Side-chain changes in a nanobody against a bacterial DUF1445 protein

An isoleucine at the start of a short strand, just after a proline, marks the binding site on this target, a bacterial DUF1445 domain-containing protein. The strand offers both nonpolar side chains and backbone groups that can form hydrogen bonds, and a helix and several loops lie around it.

Target sequence: MIGCSFSFEAELLAAGIEVRHITEGVNVPMYNTNLPLQGAGALHGNMVVSMRPIPASQVAKAVEVTAAIPRVHGAPIHVGNPASLGIKDLSHPDYGDPVTIKDGELPVFWPCGVTPQNAIM

Starting nanobody sequence: EVKLVESGGGLVQPGGSLRLSCAASGFTGIYILMGWYRQTPGKQRDLVADILSSGSAVYGDSVKGRFTISRDNTKNTVYLQMNSLKPEDTAVYYCARIDLEGYRLVLYWGQGTQVTVSS

Computed backbone of the complex, before any changes:
């Protein structure tokens, strides 16, 4: 099973922030980015992010409540223009399902905290 | 040392105008967003206005049409022009800035400036 970590979603919900893919009953949209993974040695590839649209009035709260969680799983990495991450079309996620983005919402992007599931191979 | 310095608050009569400024200095991260939030005692901070790095602005419903946010990139300063002020606008106004540092968004707050709208 490949998925994003859901630990910070509980904090969003507890703060009264809708999690759109949960509301729509679909898988969270995830995107390949142009951000290289940081690490020692021969680590390669680019970061995968998940996206949740959040009303602009709640973006600061979303950053605050998720930043209290361990750095790898909590704080978002970007708000706004997907082109800054090399994402061309939010309606076509690389993984998961697209979600509705309503007027007055901003896309907010979190690092995908998936554990590699390739050990089955 | 990062700093957000607000100025321009004060006492004004209803219908009046004020212009708030927030000067940012010492920031080394990537600018994502700056803006204004306000708080009355016993309540959470509410969005007044944000301006994103793209130049797009977003306003709280209660201030649309009366307040305008702008940014002077050469001075790392954002402004809030507040027109047609009402007693309900009385609050402490905080400057906020979100930067990308490392691979994390970091939120910074100023110390706040009091705006009082009273006859």
């Amino acid at each position: 099973m490949i998925g994003c970590s859901f630990s910070f979603e509980a904090e969003l919900l507890a703060a009264g922030i809708e999690v759109r893919h949960i509301t729509e009953g679909v898988n969270v949209p995830m995107y390949n980015t142009n951000l290289p993974l940081q690490g020692a040695g021969a680590l390669h590839g680019n970061m995968v992010v998940s996206m949740r649209p959040i009303p602009a009035s709640q973006v600061a709260k979303a950053v605050e409540v998720t930043a209290a969680i361990p750095r790898v799983h909590g704080a978002p990495i970007h708000v706004g223009n997907p082109a800054s991450l090399g994402i061309k079309d939010l309606s076509h996620p690389d993984y998961g399902d697209p979600v509705t983005i309503k007027d007055g919402e901003l896309p907010v992007f979190w690092p995908c905290g998936v554990t590699p599931q390739n050990a089955i191979m | 040392e990062v700093k957000l310095v607000e100025s321009g608050g004060g006492l004004v009569q209803p219908g009046g105008s004020l212009r708030l400024s927030c000067a940012a200095s010492g920031f080394t991260g990537i600018y994502i967003l700056m803006g204004w939030y306000r708080q009355t005692p016993g309540k959470q901070r509410d969005l007044v206005a944000d301006i994103l790095s793209s130049g797009s602005a977003v306003y709280g419903d209660s201030v649309k049409g009366r307040f305008t946010i702008s940014r002077d990139n050469t001075k790392n300063t954002v402004y809030l022009q507040m027109n047609s002020l009402k007693p309900e606008d009385t609050a402490v106004y905080y400057c906020a800035r979100i930067d990308l540092e490392g691979y994390r968004l970091v939120l910074y707050w100023g110390q706040g400036t009091q705006v009082t709208v009273s006859s």

All structures and effects on binding described here are computed, not measured. Numbering runs sequentially along each chain and follows no antibody scheme. Each mutant is built on the running best nanobody, and its mutations are carried forward only if it improves on that design.

The first mutant changes two CDR3 residues, Leu105 to Lys and Leu107 to His. Leu105 lies against target Val63, Pro76, Ile77 and His78 and shares a backbone hydrogen bond with Pro76, while Leu107 rests on target Ala60 and Glu64. For this variant, predicted binding is far worse, so the starting design stays. No reliable bound structure emerges, possibly because polar groups are costly to bury where the leucines sat.

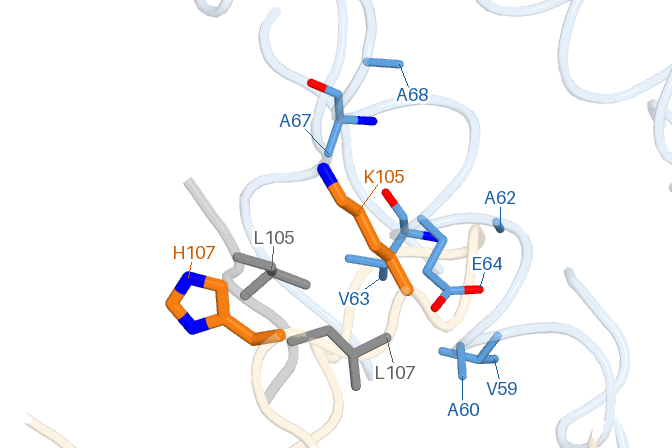
Leu105 to Lys and Leu107 to His are laid onto the earlier pose, with old side chains gray, new ones orange and target residues, including Ala60, Val63 and Glu64, blue. In every panel, a dashed line is a polar contact in that particular model; a bond that most other predictions lack is treated as absent in the text.

Next come Ala57 to Thr in CDR2 and Leu100 to Asn in CDR3. Ala57 has no lasting contact with the target, and Leu100 leans on target Ile77. When the pair is modeled, the complex is greatly stabilized, and this mutant becomes the running best. Asn100 forms a hydrogen bond to the backbone of Ile77, while Thr57 still makes no consistent contact. An amide suits an exposed strand backbone, so the new bond may help, but the effects of the two mutations cannot be separated.

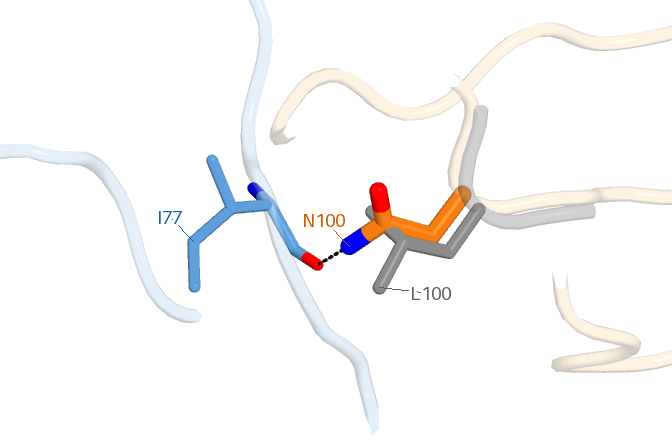
Leu100 to Asn is shown beside target Ile77.

Leu52 to His is then paired with Leu105 to Ile. Leu52, in CDR2, touches target Leu106, and Leu105 spans the target's helix and strand. Introduced into the binder, these mutations severely compromise predicted affinity. The binder's placement becomes uncertain. Histidine may be too polar a partner for Leu106, and isoleucine, which branches next to the backbone, may fit poorly at 105.

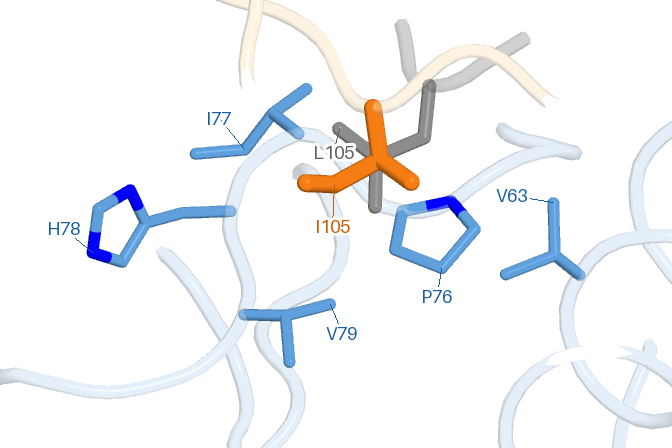
Leu105 to Ile is shown with target Val63 and Pro76 through Val79.

Another mutant alters the same contacts with Leu52 to Ile and Leu105 to Ser. The takeaway is that computed binding deteriorates sharply. There is no dependable pose to inspect, but serine is probably too small and polar to cover the surface under Leu105, and the change at 52 may add to the loss.

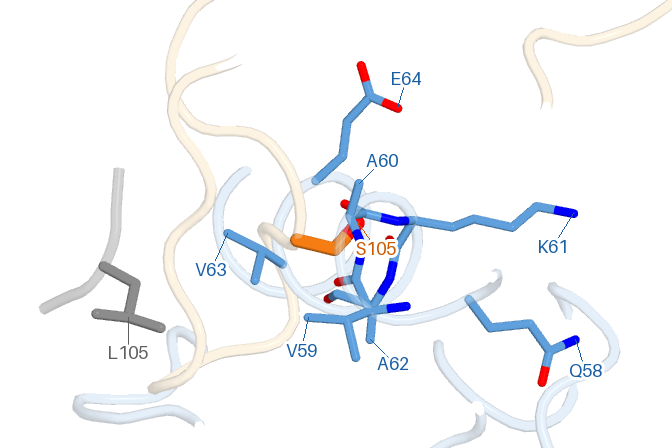
Leu105 to Ser is laid onto the earlier pose, with target Gln58 through Glu64.

Tyr103 to Val now accompanies Leu105 to Ile, which again alters the contact around target Pro76. Tyr103, in CDR3, lies against target Leu35, Gln38 and Met47 and hydrogen bonds to the backbone of Pro36. Versus the running best, this variant is predicted to be much the weaker binder. Its contacts cannot be assigned with confidence. Valine lacks tyrosine's reach, and two side chains branching near the backbone could reshape the loop.

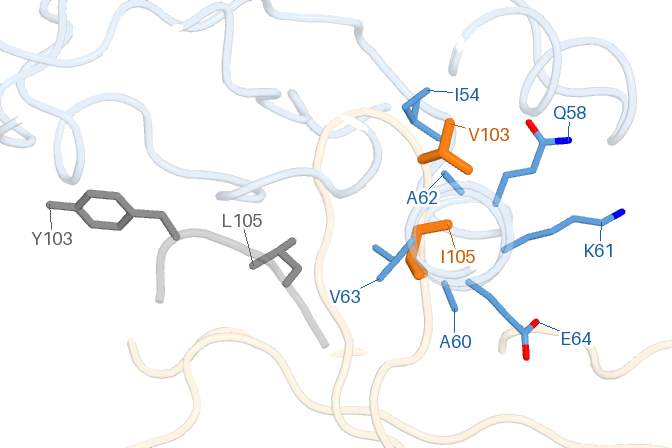
Leu105 to Ile and Tyr103 to Val are laid onto the earlier pose, with target residues including Ala60, Val63 and Glu64.

Asn100 to Tyr and Tyr103 to Phe replace the residues that hydrogen bond to the target backbone at Ile77 and Pro36, respectively. After these mutations, the binder is expected to hold the target far more loosely than the running best does. No convincing complex forms. Phenylalanine lacks the hydroxyl of tyrosine, and a ring at 100 may crowd the strand.

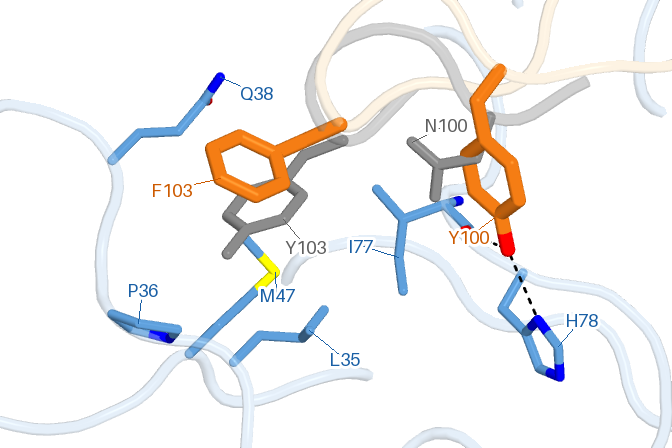
Tyr103 to Phe and Asn100 to Tyr are shown with target Leu35, Pro36, Gln38, Met47, Ile77 and His78.

Ile98 to Pro is combined with Leu105 to Ile. Ile98, in CDR3, only grazes target Val59 and Val63, whereas Leu105 sits against Val63 and the strand. This variant's interface is predicted to bind far worse, and its geometry is unresolved. Proline restricts the backbone and might distort CDR3, although the isoleucine at 105 could also be responsible.

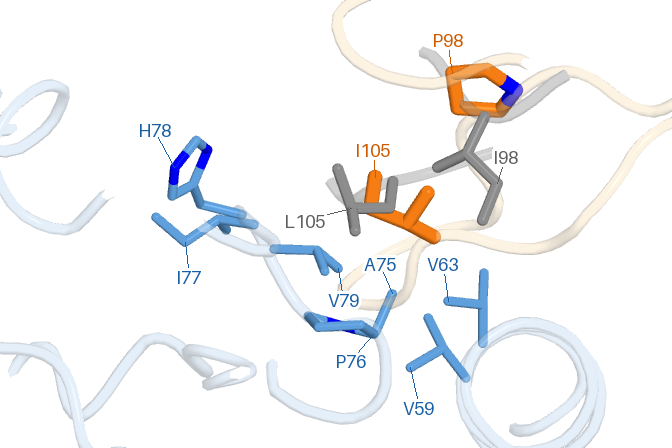
Leu105 to Ile and Ile98 to Pro are laid onto the earlier pose, with target Val59, Val63 and Ala75 through Val79.

Asn100 to Phe and Tyr103 to Trp enlarge the residues that meet target Ile77 and the loop around Pro36. When they are modeled, the complex is strongly destabilized. No trustworthy arrangement is found. Two larger rings may not fit so close together, and phenylalanine's side chain cannot hydrogen bond as asparagine's does.

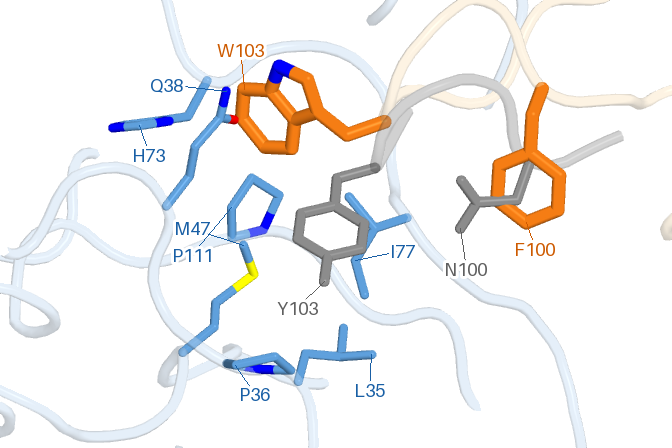
Tyr103 to Trp and Asn100 to Phe are shown with target residues including Pro36, Gln38, Met47 and Ile77.

Leu52 to Ile and Ile98 to Leu swap isomers at the contact with target Leu106 and at the light contact with target Val59 and Val63. Together they give a predicted affinity that is badly compromised. The binder has no well-defined position. Since size and greasiness are conserved, shape probably matters at one or both sites.

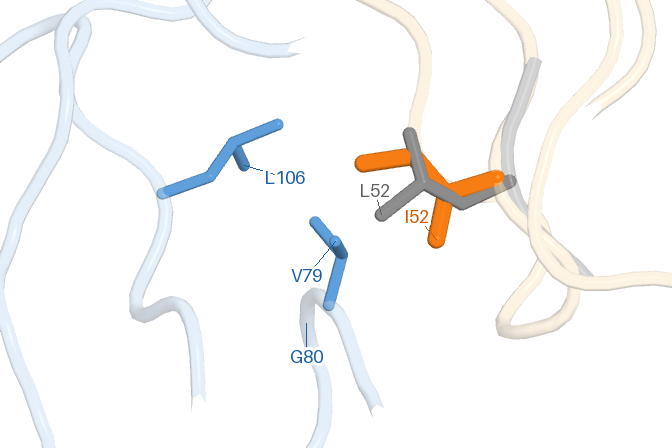
Leu52 to Ile is laid onto the earlier pose, with target Val79, Gly80 and Leu106.

Tyr31 to Phe, in CDR1, comes with Asn100 to Arg. Tyr31 makes no regular contact with the target, while Asn100 bonds to the backbone of target Ile77. Here predicted binding improves, and both mutations join Thr57 in the running best. Arg100 packs against Ile77 without the hydrogen bond, binder Tyr103 now reaches Ile77 too, and Phe31 gains no steady contact. Arginine's long stem may help cover the isoleucine while its charge stays in water, though an indirect effect of Phe31 is also possible.

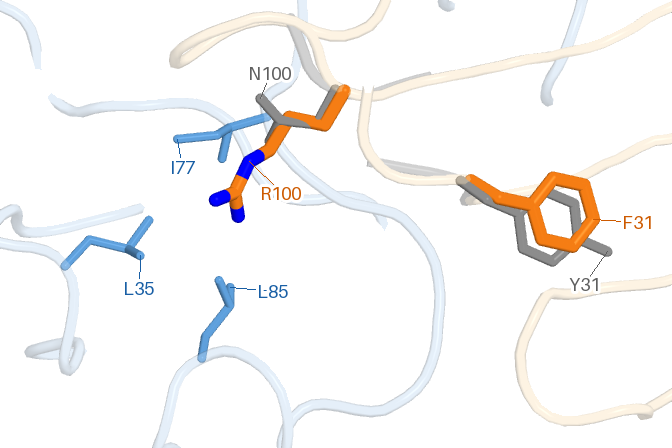
Asn100 to Arg and Tyr31 to Phe are shown with target Leu35, Ile77 and Leu85.

Two CDR1 mutations follow, Ile32 to Asn and Met34 to Ser. Ile32 just brushes target His78 and Val79, and Met34 has no persistent contact. Versus the running best, this variant is predicted to be the stronger binder, and it takes over. Asn32 rests on Val79 and hydrogen bonds to its backbone, which plausibly contributes, while any effect of Ser34 appears indirect. Elsewhere, binder Arg100 gains target Leu35, binder Gln44 loses its hydrogen bond to target Lys61, and binder Leu105 loses its packing with target Val63.

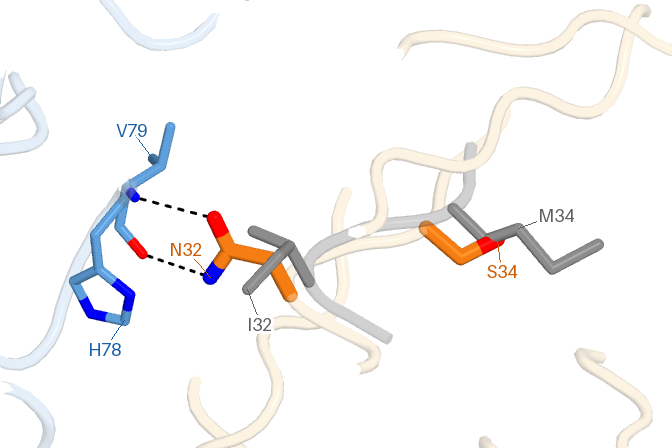
Ile32 to Asn and Met34 to Ser are shown with target His78 and Val79.

Asn32 to Tyr and Arg100 to Met replace the partner of target Val79 and the residue lying on target Leu35 and Ile77. After these mutations, the modeled binder holds on far more loosely than the running best does. Its pose is too uncertain to read. A tyrosine ring is unlikely to reproduce the short amide's backbone bond, and methionine may carry a cost of its own.

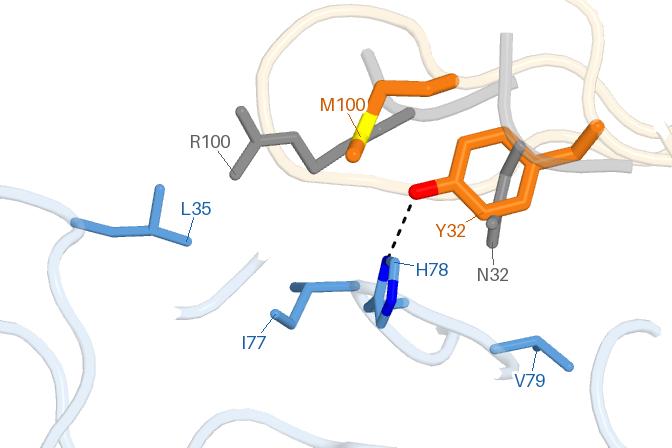
Asn32 to Tyr and Arg100 to Met are shown with target Leu35, Ile77, His78 and Val79.

Leu52 to Phe and Arg100 to Lys alter the contact with target Leu106 and those with target Leu35 and Ile77. For this variant, the computed interface binds far worse. Phe52 keeps Leu106 and adds target Ala56 and Val59, Lys100 hydrogen bonds to target His78, and binder Val58 and Ile98 gain contacts on the helix. However, binder Asn32 loses its hold on target Val79, and binder Leu47 leaves Ala56. The larger ring may shift the whole nanobody, so that new contacts come at the expense of more useful ones.

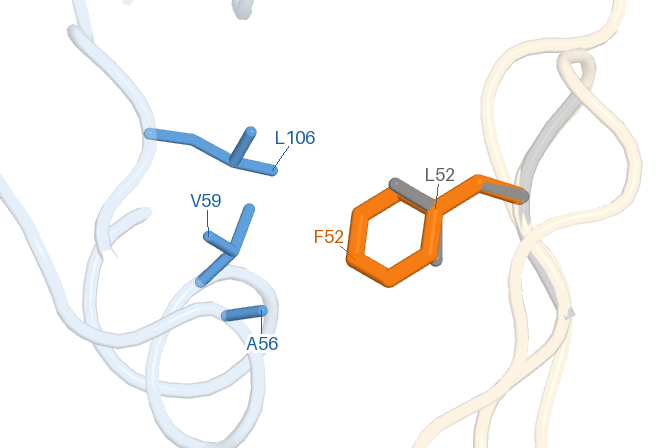
Leu52 to Phe is shown with target Ala56, Val59 and Leu106, with the old binder laid onto the new pose.

Arg100 to Asp reverses the charge beside target Leu35 and Ile77, and Leu107 to Val shortens the residue on target Ala60 and Glu64. When the pair is modeled, the complex's stability is essentially unaffected, and the running best stays. Asp100 only skims Ile77, while Val107 keeps both helix contacts and adds target Val63. Binder Tyr103 trades Ile77 for Leu35, binder Arg104 settles on target Ala75, and binder Tyr37 loses Ala60. Gains may offset losses, and a positive charge at 100 seems dispensable.

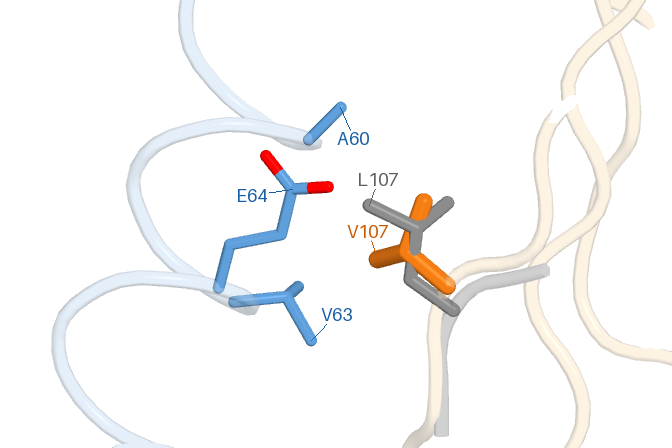
Leu107 to Val is shown with target Ala60, Val63 and Glu64.

Arg104 to Met and Leu105 to Asn change neighbors in CDR3. Arg104 lightly touches target Ala75, Pro76 and Ile77, and Leu105 lies along Pro76 through His78, its backbone bonded to Pro76. Introduced into the binder, the pair greatly reduces expected affinity. No clear binding mode remains. Asparagine has roughly leucine's outline, so its polarity may be the trouble, though Met104 could share the blame.

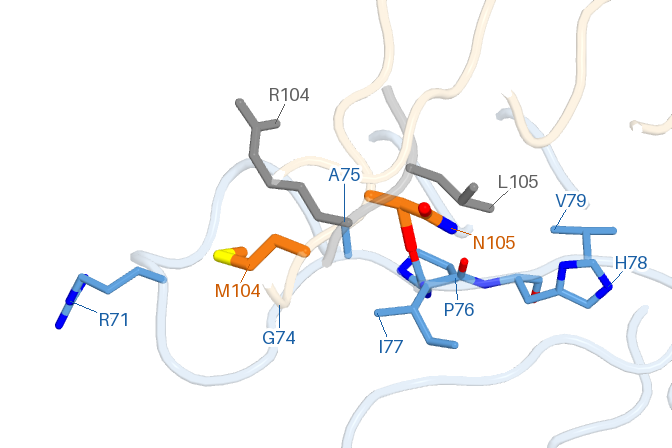
Leu105 to Asn and Arg104 to Met are shown with target Arg71 and Gly74 through Val79.

Arg100 to Leu is paired with Tyr103 to Ser. Arg100 covers target Leu35 and Ile77, and Tyr103 meets target Gln38, Met47 and Ile77 while bonding to the backbone of Pro36. The upshot is that predicted binding holds about steady, so neither mutation is kept. Leu100 stays against Ile77, but Ser103 retains only a glancing contact with that residue. The contacts do not explain why so little is lost. Either the tyrosine contributes less than it appears to, or the leucine compensates.

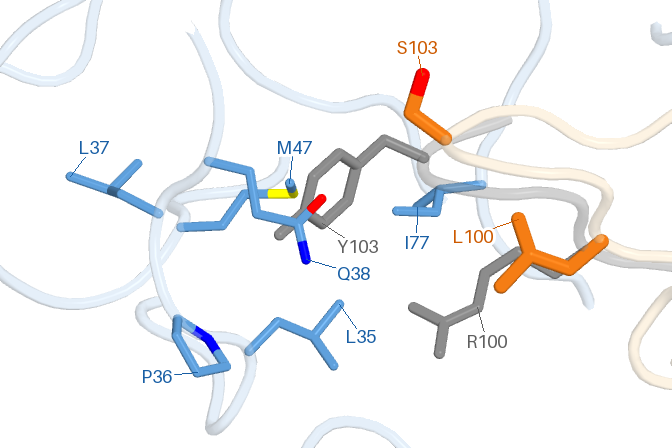
Tyr103 to Ser and Arg100 to Leu are shown with target Leu35 through Gln38, Met47 and Ile77.

Leu105 to Ile and Leu107 to Met change the residues on target Pro76 through His78 and on target Ala60 and Glu64. Versus the running best, this variant is computed to be a far weaker binder. Ile105 keeps the backbone bond and its packing on Pro76 and Ile77, but exchanges His78 for target Val63. Met107 likewise exchanges Glu64 for Val63, and binder Leu52 gains target Gly80. The changes look modest for so large a drop, which may reflect a poorer fit along the strand or helix.

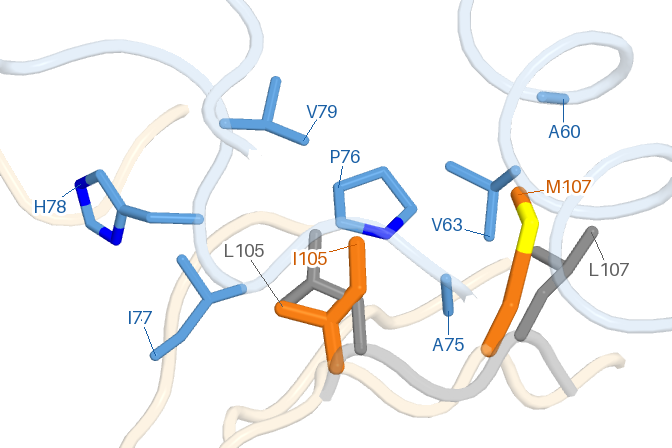
Leu105 to Ile and Leu107 to Met are shown with target Ala60, Val63 and Ala75 through Val79.

The best design overall carries Tyr31 to Phe, Ile32 to Asn, Met34 to Ser, Ala57 to Thr and Leu100 to Arg, the last by way of Asn. It is predicted to bind far better than the starting nanobody, and its interface is modeled with confidence.

Final nanobody sequence: EVKLVESGGGLVQPGGSLRLSCAASGFTGIFNLSGWYRQTPGKQRDLVADILSSGSTVYGDSVKGRFTISRDNTKNTVYLQMNSLKPEDTAVYYCARIDREGYRLVLYWGQGTQVTVSS

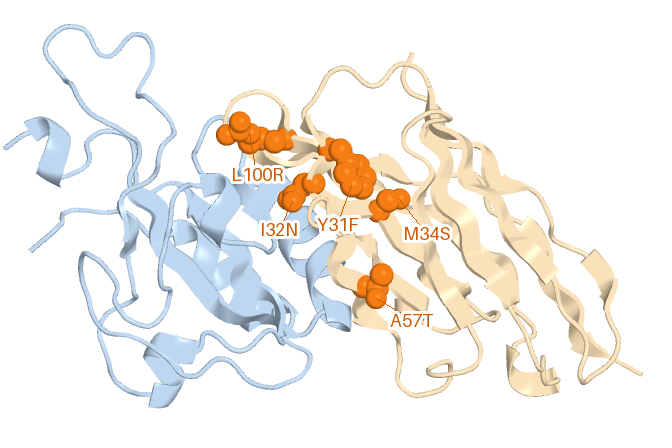
The final complex shows the target in pale blue and the binder in pale orange, with side chains that differ from the start as orange spheres.

Against this target, the predictions favor a binder that combines nonpolar packing with hydrogen bonds to the backbone from Pro76 to Val79. Binder Leu105 does both at one end, and the small amide of Asn32 does both at the other, while Leu52 meets target Leu106. Every mutant that replaces Leu105 or Leu52 fares far worse, even with isoleucine. Neither is changed alone, but the pattern argues for leucine at both.

On the target helix, the favored design covers Ala56, Ser57 and Ala60 with binder Val58 and the framework residues Tyr37, Leu47 and Trp109, the last also hydrogen bonding to target Glu64. Binder position 107 appears to suit a branched nonpolar residue, leucine or perhaps valine. Positions 100 and 103, near target Ile77, allow more freedom. Arginine and tyrosine are retained there, yet mutants with Asp100, or with Leu100 and Ser103, do about as well.

The predictions disfavor mutants with aromatic rings at binder positions 32, 52 or 100, polar residues at 105, or proline or leucine at 98. Methionine and lysine at 100 also appear only in much poorer mutants, although each of these cautions rests on paired mutations.